The surface this binder covers is a patch of strands and loops, bordered by a short stretch of helix, on the UPF0311 protein OXB_2691 from Bacillales. It mixes charged side chains with small hydrophobic spots and stretches of backbone open to hydrogen bonding. Every structure and binding outcome here is a computed prediction, with no affinity measurement behind it.

The target, possibly one domain of the full protein: MAYFEAPRLTFLFDLELQVEKAHLPGTTPIGTRRIIRVEGGRFGGGDVSGKVIPGGDDWITVREDGTIIQDVRILLQTDDEELIMMSYRGIRTGPKEVLARLDRSEEVAVDEYYFRTNPVFETASEKYDWLNKRIFVSTGQRLATGVKYSVYQVD

The starting design, a helical minibinder of 68 residues: GERIEFNNLDDMQDAVYRVLRRREEEGVNHSQFADLLQSGSEEGLQAVLANMSPEDLAEVMRLYEEMQ

A model of the two together, with the target as the first chain:
């Protein structure tokens, strides 16, 4: 039995990113790298909404076992024009058979693989200061030219 | 299917990217192509091309020819 009840999650917003084709630095001692610039996007569906300012990046490592590690920094602007920095690490992986189906360009449902991130927000906004003081998680879905996430506050 | 012939990998990748972006804006999910497309390899691109619908492939070929 755990010491404490499981934390509850409260929906924050959906986020959709539009991304460019990857730049491919190649394989280094750390792994195979892909650098994907963020063209823009939008977030909303909850109490906080707005747009993604173009210019962020995802500094991806593809590990030897096929696990994808994201390292993302983007800048959000709320509809009332406050700026929120968002940074996150992501892990995308799945069973070997699911990954093999993806290598054959076969359809795979979002719940057949694992894609989770740990967003961290930073803002000077008084209105959105509470974002500085909470832990967040997300579930992601890759698109061919973008990424969707649903972001939740850990209560 | 058969290997698609082309002379410019970057232009073909751009053409595919444009068609898939449009389909995603229309709500059609192509997540199965994402890693193959972002790998930058011709093998990955051929796999995507082989699994595109005939309508999308035709549009890809039209866009590619316009870039030439």
């Amino acid at each position: 039995m755990a010491y404490f009840e499981a934390p509850r999650l409260t929906f924050l917003f959906d986020l959709e990113l539009q991304v460019e084709k990857a730049h491919l630095p190649g394989t280094t001692p750390i792994g195979t790298r892909r650098i994907i610039r963020v063209e823009g996007g939008r977030f909303g569906g909850g109490d906080v909404s707005g747009k993604v300012i173009p210019g962020g990046d995802d500094w991806i490592t593809v590990r030897e076992d096929g696990t994808i590690i994201q390292d993302v920094r983007i800048l959000l602007q709320t509809d009332d024009e406050e700026l929120i920095m968002m940074s996150y690490r992501g892990i995308r992986t799945g069973p070997k058979e699911v990954l093999a189906r993806l290598d054959r360009s076969e359809e795979v449902a979002v719940d057949e693989y694992y894609f989770r991130t740990n967003p961290v927000f930073e803002t000077a906004s008084e209105k959105y200061d509470w974002l500085n003081k909470r832990i967040f998680v997300s579930t992601g879905q890759r698109l061919a030219t973008g990424v969707k996430y649903s972001v939740y506050q850990v209560d | 299917g058969e290997r698609i012939e082309f002379n410019n990998l970057d232009d073909m990748q751009d053409a595919v990217y444009r068609v898939l972006r449009r389909r995603e804006e229309e709500g059609v999910n192509h997540s199965q192509f994402a890693d193959l497309l972002q790998s930058g390899s011709e093998e990955g691109l051929q796999a995507v091309l082989a699994n595109m619908s005939p309508e999308d492939l035709a549009e890809v070929m039209r866009l590619y020819e316009e870039m030439q």

Each round makes one or more substitutions in the template, the best design so far, and compares the variant with it. Residues belong to the binder unless assigned to the target. The starting design cannot be placed on the target with confidence, so it offers no dependable contacts to reason from.

Round 1 tries G40Y, and predicted binding strength seems lower than for the template. The substitution puts a bulky ring in the loop after helix 2. Glycine allows backbone angles that tyrosine resists, which may matter here, but neither design has a reliable pose.

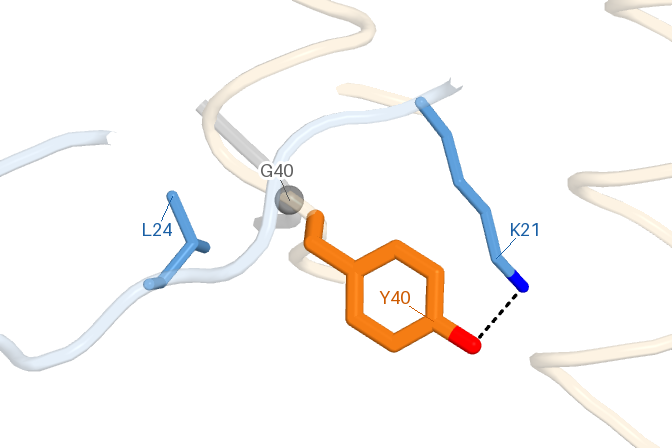
G40Y is shown with target K21 and L24, the old side chain in gray, the new one in orange and the target's residues in blue. These views use one predicted model apiece and draw its polar contacts as dashes; the text follows the consensus of the predictions, so the two can differ.

In round 2, R21L+L36F is thought to leave the binder less able to bind the target. Helix 1 loses a positive charge and helix 2 gains an aromatic ring. The placement stays uncertain, and the two effects cannot be separated.

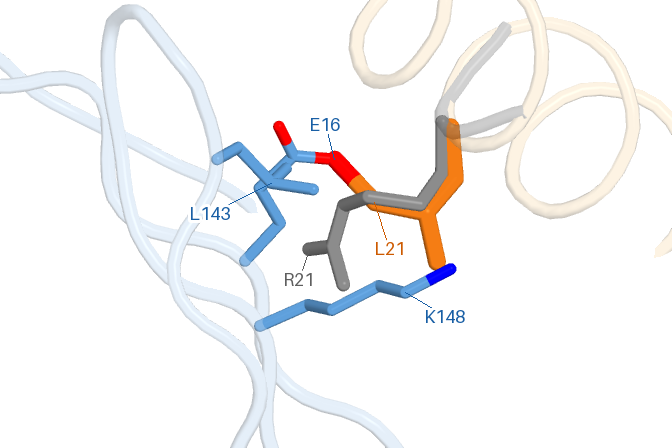
R21L is shown with target E16, L143 and K148, the old binder laid onto the new pose.

Round 3 brings Y17R, and all told the variant is predicted to bind more weakly. A broad ring on helix 1 becomes a flexible, charged chain, with no trustworthy contacts to explain the decline.

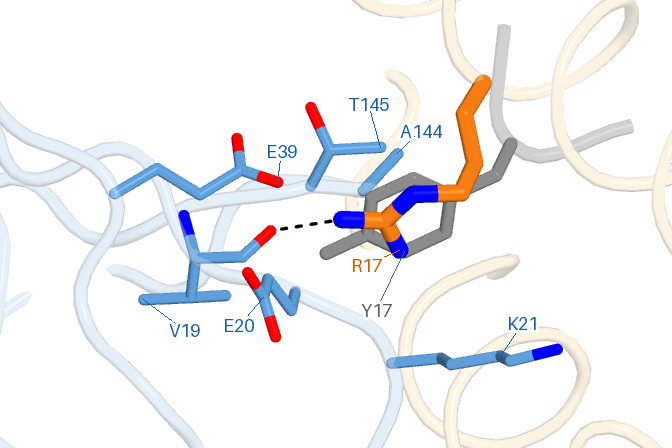
Y17R is shown with target V19, E20, K21, E39, A144 and T145.

For R21Y, in round 4, affinity is estimated to be lower than the template's. The pose remains unresolved, but this lone substitution suggests that arginine supplies something tyrosine cannot, perhaps charge or reach.

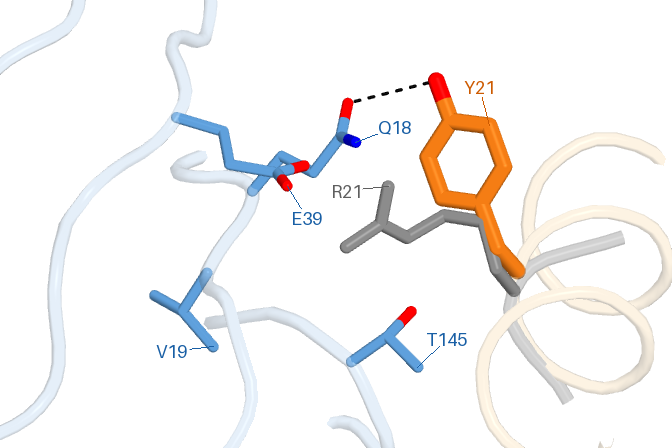
R21Y is shown with target Q18, V19, E39 and T145.

Round 5 tests R21Q+D35Y, which is modelled as probably looser than the template. Helices 1 and 2 each give up a charge. No clear binding arrangement emerges, and either change could be responsible.

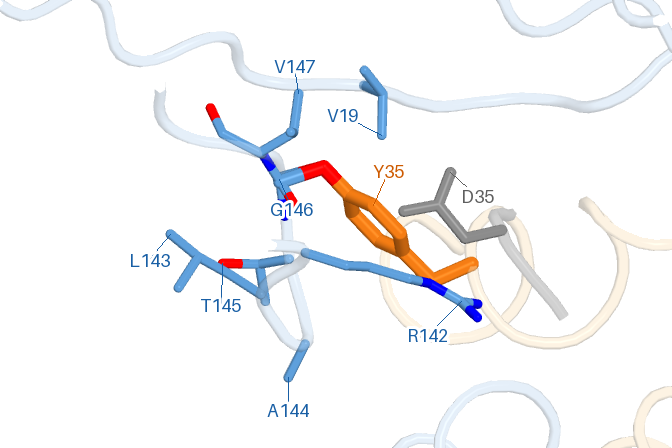
D35Y is shown with target V19 and R142 through V147, the old binder laid onto the new pose.

In round 6, L37R is predicted to make the binder bind worse. Placing a charge at a hydrophobic position on helix 2 could disturb the fold or the interface, and the uncertain model cannot say which.

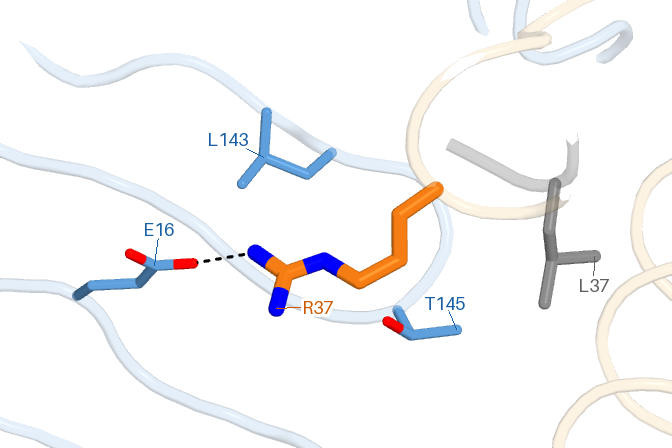
L37R is shown with target E16, L143 and T145, the old binder laid onto the new pose.

With R21A, in round 7, computed binding strength seems lower than the template's. There is still no dependable pose. Since alanine adds no bulk, however, the cost plausibly comes from losing arginine itself.

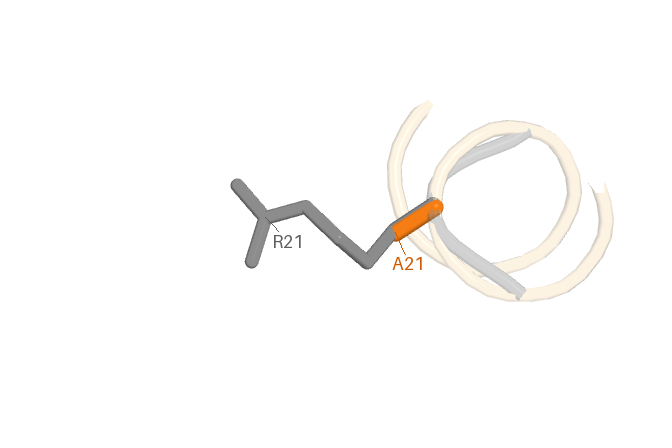
R21A is shown with the old binder laid onto the new pose and no target residue near enough to draw.

Round 8's Q32D+Q38V is expected to leave the binder less able to bind. Aspartate and valine both suit helices less well than glutamine, so helix 2 may suffer, though no reliable contacts confirm this.

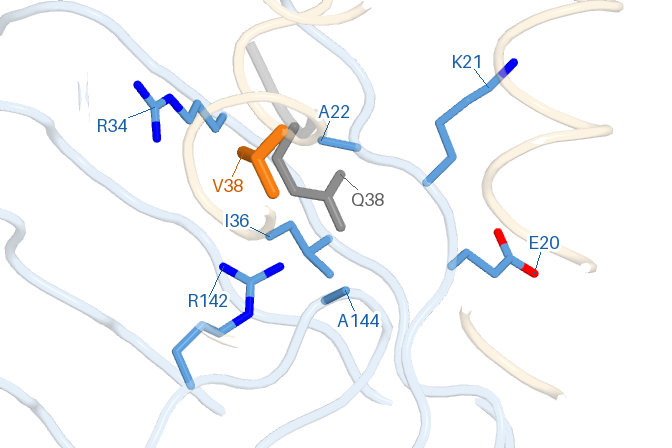
Q38V is shown with target E20, K21, A22, R34, I36, R142 and A144.

Round 9 makes D10E, and on balance the variant is predicted to bind much as before. This helix 1 side chain grows slightly and keeps its charge. The placement is no clearer, and the template stays.

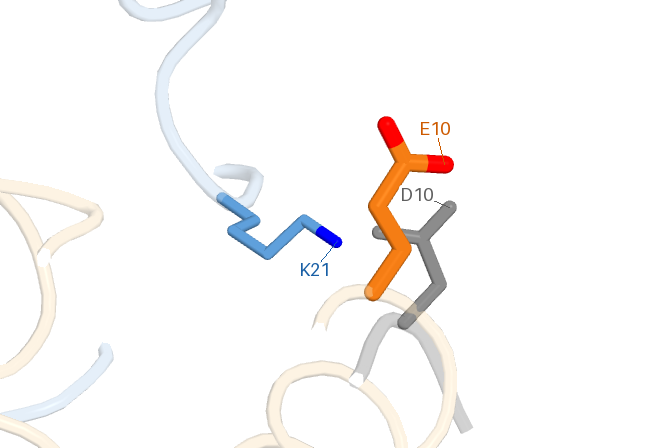
D10E is shown with target K21.

For F33N+A34L, in round 10, estimated affinity is below the template's. Helix 2 trades a ring for a small polar group and gains bulk next door. Without a settled pose, neither change can be singled out.

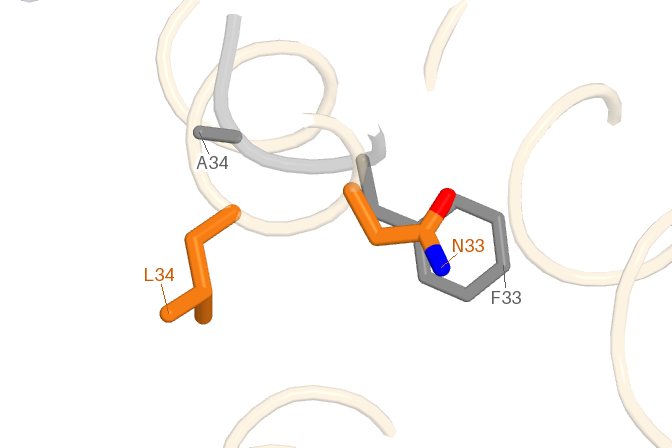
F33N+A34L is shown with the old binder laid onto the new pose and no target residue near enough to draw.

Round 11 tries F33W, which in the prediction is probably indistinguishable from the template. Position 33 seems to tolerate a larger ring, but the pose is still doubtful and the substitution is not kept.

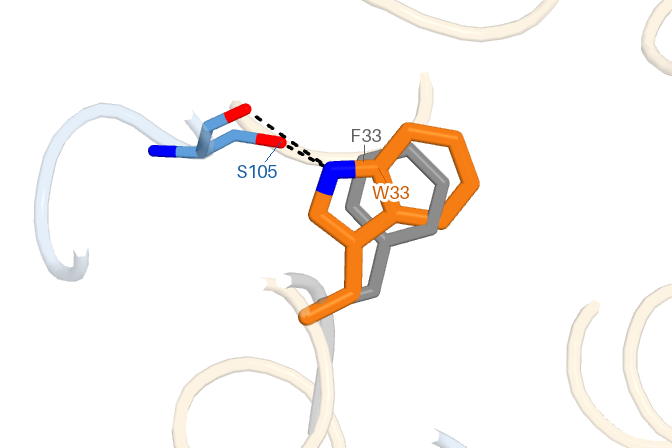
F33W is shown with target S105.

In round 12, H30Y+A47I is predicted to make the binder bind better. The binder now takes a definite position. Y30, in the loop before helix 2, brushes target L143 and A144, while I47 on helix 3 grazes target D103, R104 and S105. Added hydrophobic surface at separate points may help settle the orientation, although such light contacts explain little and neither substitution is tested alone. The pair becomes part of the template.

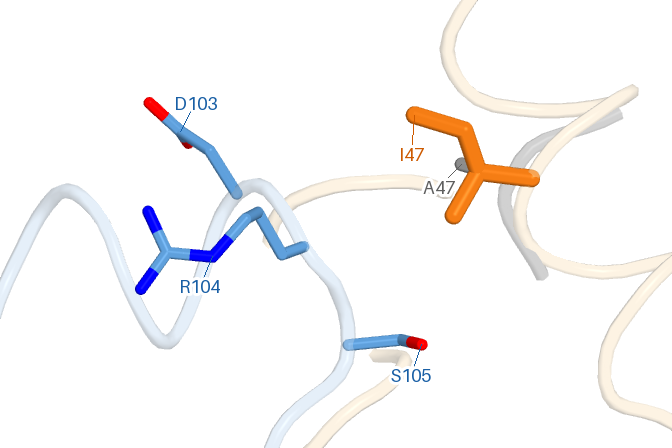
A47I is shown with target D103, R104 and S105.

With E24I+L37V, in round 13, predicted binding strength seems far lower than the template's. In the template, E24 on helix 1 lies against target L143 and A144 and hydrogen bonds to the backbone of target A144 and T145, as well as to that threonine's side chain. L37 rests on target A144. The variant loses its reliable pose altogether. Isoleucine cannot make glutamate's hydrogen bonds and valine has less reach than leucine, so both may weaken the hold on this target loop.

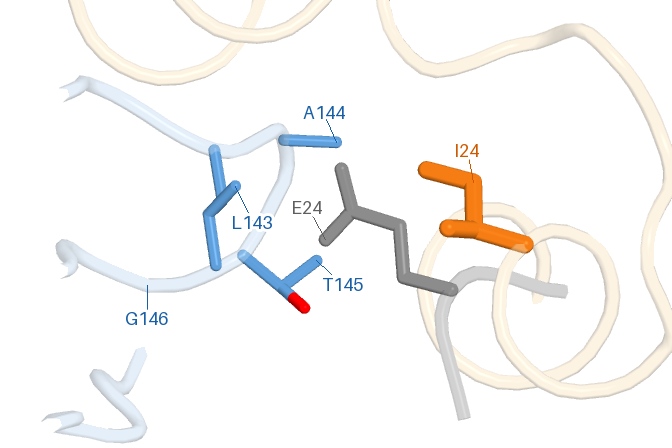
E24I is shown with target L143, A144, T145 and G146.

Round 14's L36P is thought to leave the binder far better able to bind. L36 sits against target D103 and S105, whereas P36 only skims those residues and target L102. The gains appear nearby: Y30 forms a backbone-to-backbone hydrogen bond with target A144, the backbone of Q32 bonds to target S105, and D35 settles against target L102. Meanwhile S31 loses its contact with target L143, and Q38 leaves target R34 and I36.

Proline usually disrupts a helix. Here its compact ring and constrained backbone may let helix 2 seat itself differently, exchanging some side-chain contacts for backbone hydrogen bonds. L36P is carried forward.

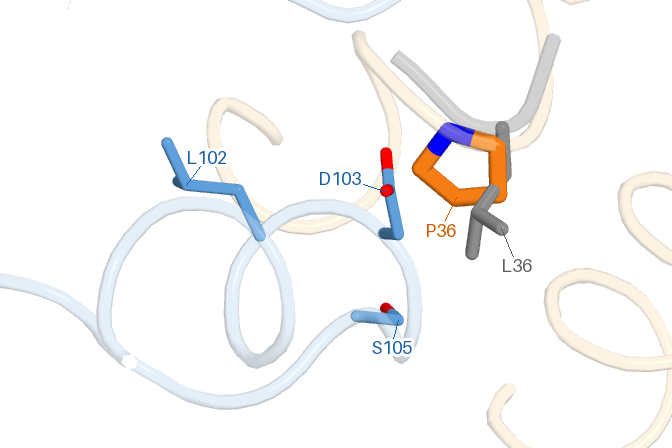
L36P is shown with target L102, D103 and S105.

Round 15 introduces R18K+L20F, and all told the variant is predicted to bind more strongly. Both positions are on helix 1. Neither arginine nor lysine at 18 touches the target steadily, and F20 leans on target A144 as L20 does. Elsewhere, R21 comes to rest against target Q18, and N51 against target S105. The larger ring may adjust how the helices sit, but the credit belongs to the pair, and both enter the template.

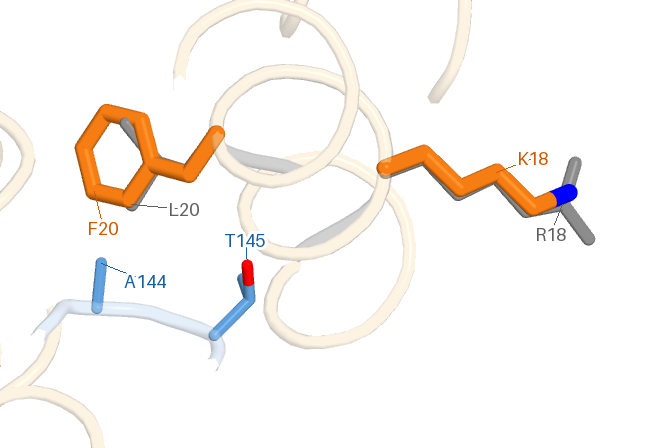
R18K+L20F is shown with target A144 and T145.

For Y17Q+S39D, in round 16, affinity is estimated to be far below the template's. Y17 spreads across target V19, E20, K21 and T145 and hydrogen bonds to the backbone of target V19 and E20. Q17 keeps only the bond to target V19 and the contact with target T145. On helix 2, S39 lightly meets target L24 and R34, while D39 forms a salt bridge with that arginine. Q32 also reaches target E107, but P36 slips off target D103 and Q38 loses its bond to the backbone of target L143.

The new salt bridge is evidently not enough. Losing the ring is a plausible cause, consistent with Y17R, though D39 may contribute.

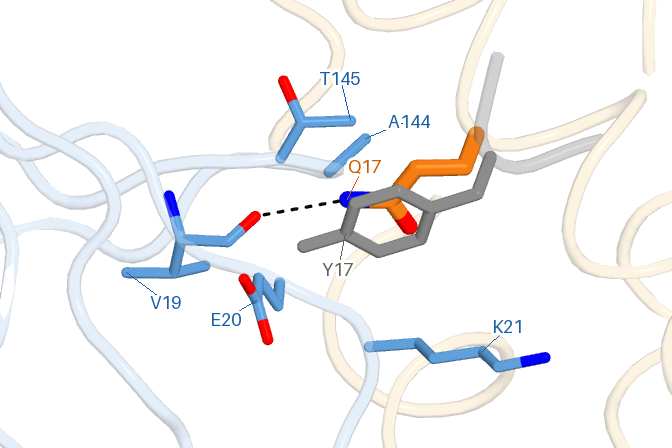
Y17Q is shown with target V19, E20, K21, A144 and T145.

Round 17 applies R21Y to the current template, and the variant is modelled as probably far looser. R21 forms a salt bridge with target E39, hydrogen bonds to the backbone of target V19 and T145 and to the threonine's side chain, and lies along target Q18 and T145. Y21 still touches both of those and bonds to target Q18, but loses the rest. Y17 also loses its hold on target V19 and its bond to target E20. New contacts from D10, S31 and P36 do not compensate.

Arginine's charged tip can donate hydrogen bonds in several directions. Leucine, alanine, glutamine and tyrosine all lack that combination, which may explain the earlier results at this position too.

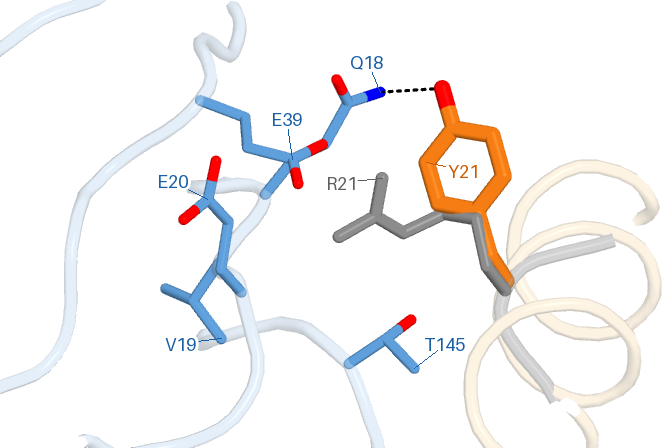
R21Y is shown with target Q18, V19, E20, E39 and T145.

In round 18, Y17N+L37M is predicted to make the binder bind far worse. The template's contacts from Y17 to target V19 through K21 and from L37 to target A144 give way to an uncertain pose. Asparagine is probably too short to cover the ring's footprint, and methionine is more flexible than leucine, but their shares are unknown.

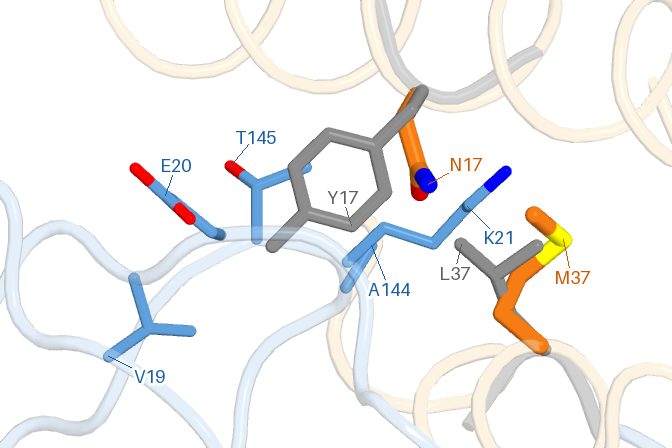
Y17N+L37M is shown with target V19, E20, K21, A144 and T145, the variant laid onto the earlier design's pose.

With E25Q+S39Q, in round 19, predicted binding strength seems about level with the template's. The hydrogen bond from E25 on helix 1 to target Q18 fades to a slight touch, and Q39 remains marginal, skimming target L24, R34 and D103. Q32 and P36 gain contacts with target S105, while F33 loses one there, R21 eases off target Q18, and Q38 loses its bond to target L143. These shifts may roughly cancel, and the template stays.

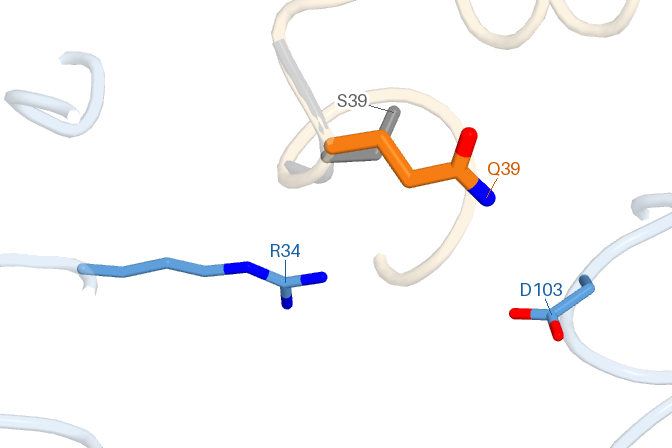
S39Q is shown with target R34 and D103.

The best design overall is the round 15 variant, R18K+L20F+H30Y+L36P+A47I. It has a confidently modelled interface and is predicted to bind far better than the starting design.

Its sequence: GERIEFNNLDDMQDAVYKVFRRREEEGVNYSQFADPLQSGSEEGLQIVLANMSPEDLAEVMRLYEEMQ

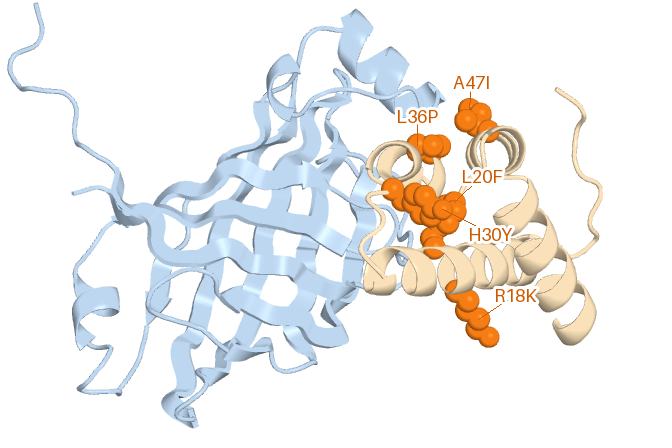
The final complex is shown with the target in pale blue, the binder in pale orange and the side chains that differ from the start as orange spheres.

The predictions favor a binder that satisfies this target's exposed backbone around V19 and E20 and along L143 to T145. Helix 1 does much of that work, with a hydrogen-bonding aromatic ring at 17, arginine at 21 reaching target E39, and glutamate at 24 bonding to the target loop. Hydrophobic F20 and L37 cover target A144, and Y30 and Q38 add hydrogen bonds to the same stretch of backbone.

Along helix 2 the models favor proline over leucine at 36, the clearest gain from a lone substitution, with F33, I47 and N51 meeting the target around R104 and S105. Acidic residues complement the target's basic ones: D10 and D14 pair with target K21, and D35 with target R92 and R142, despite lying near target D103. The evidence for I47, F20, Y30, E24 and D35 comes from paired substitutions, so their individual worth is less certain.

Glutamate at 10, tryptophan at 33 and the glutamine pair at 25 and 39 appear tolerated in the templates where they are tried. The predictions argue against replacing Y17 or R21, changing L37, making position 24 hydrophobic, putting tyrosine at 40, or counting on a new salt bridge at the edge to make up for lost backbone hydrogen bonds.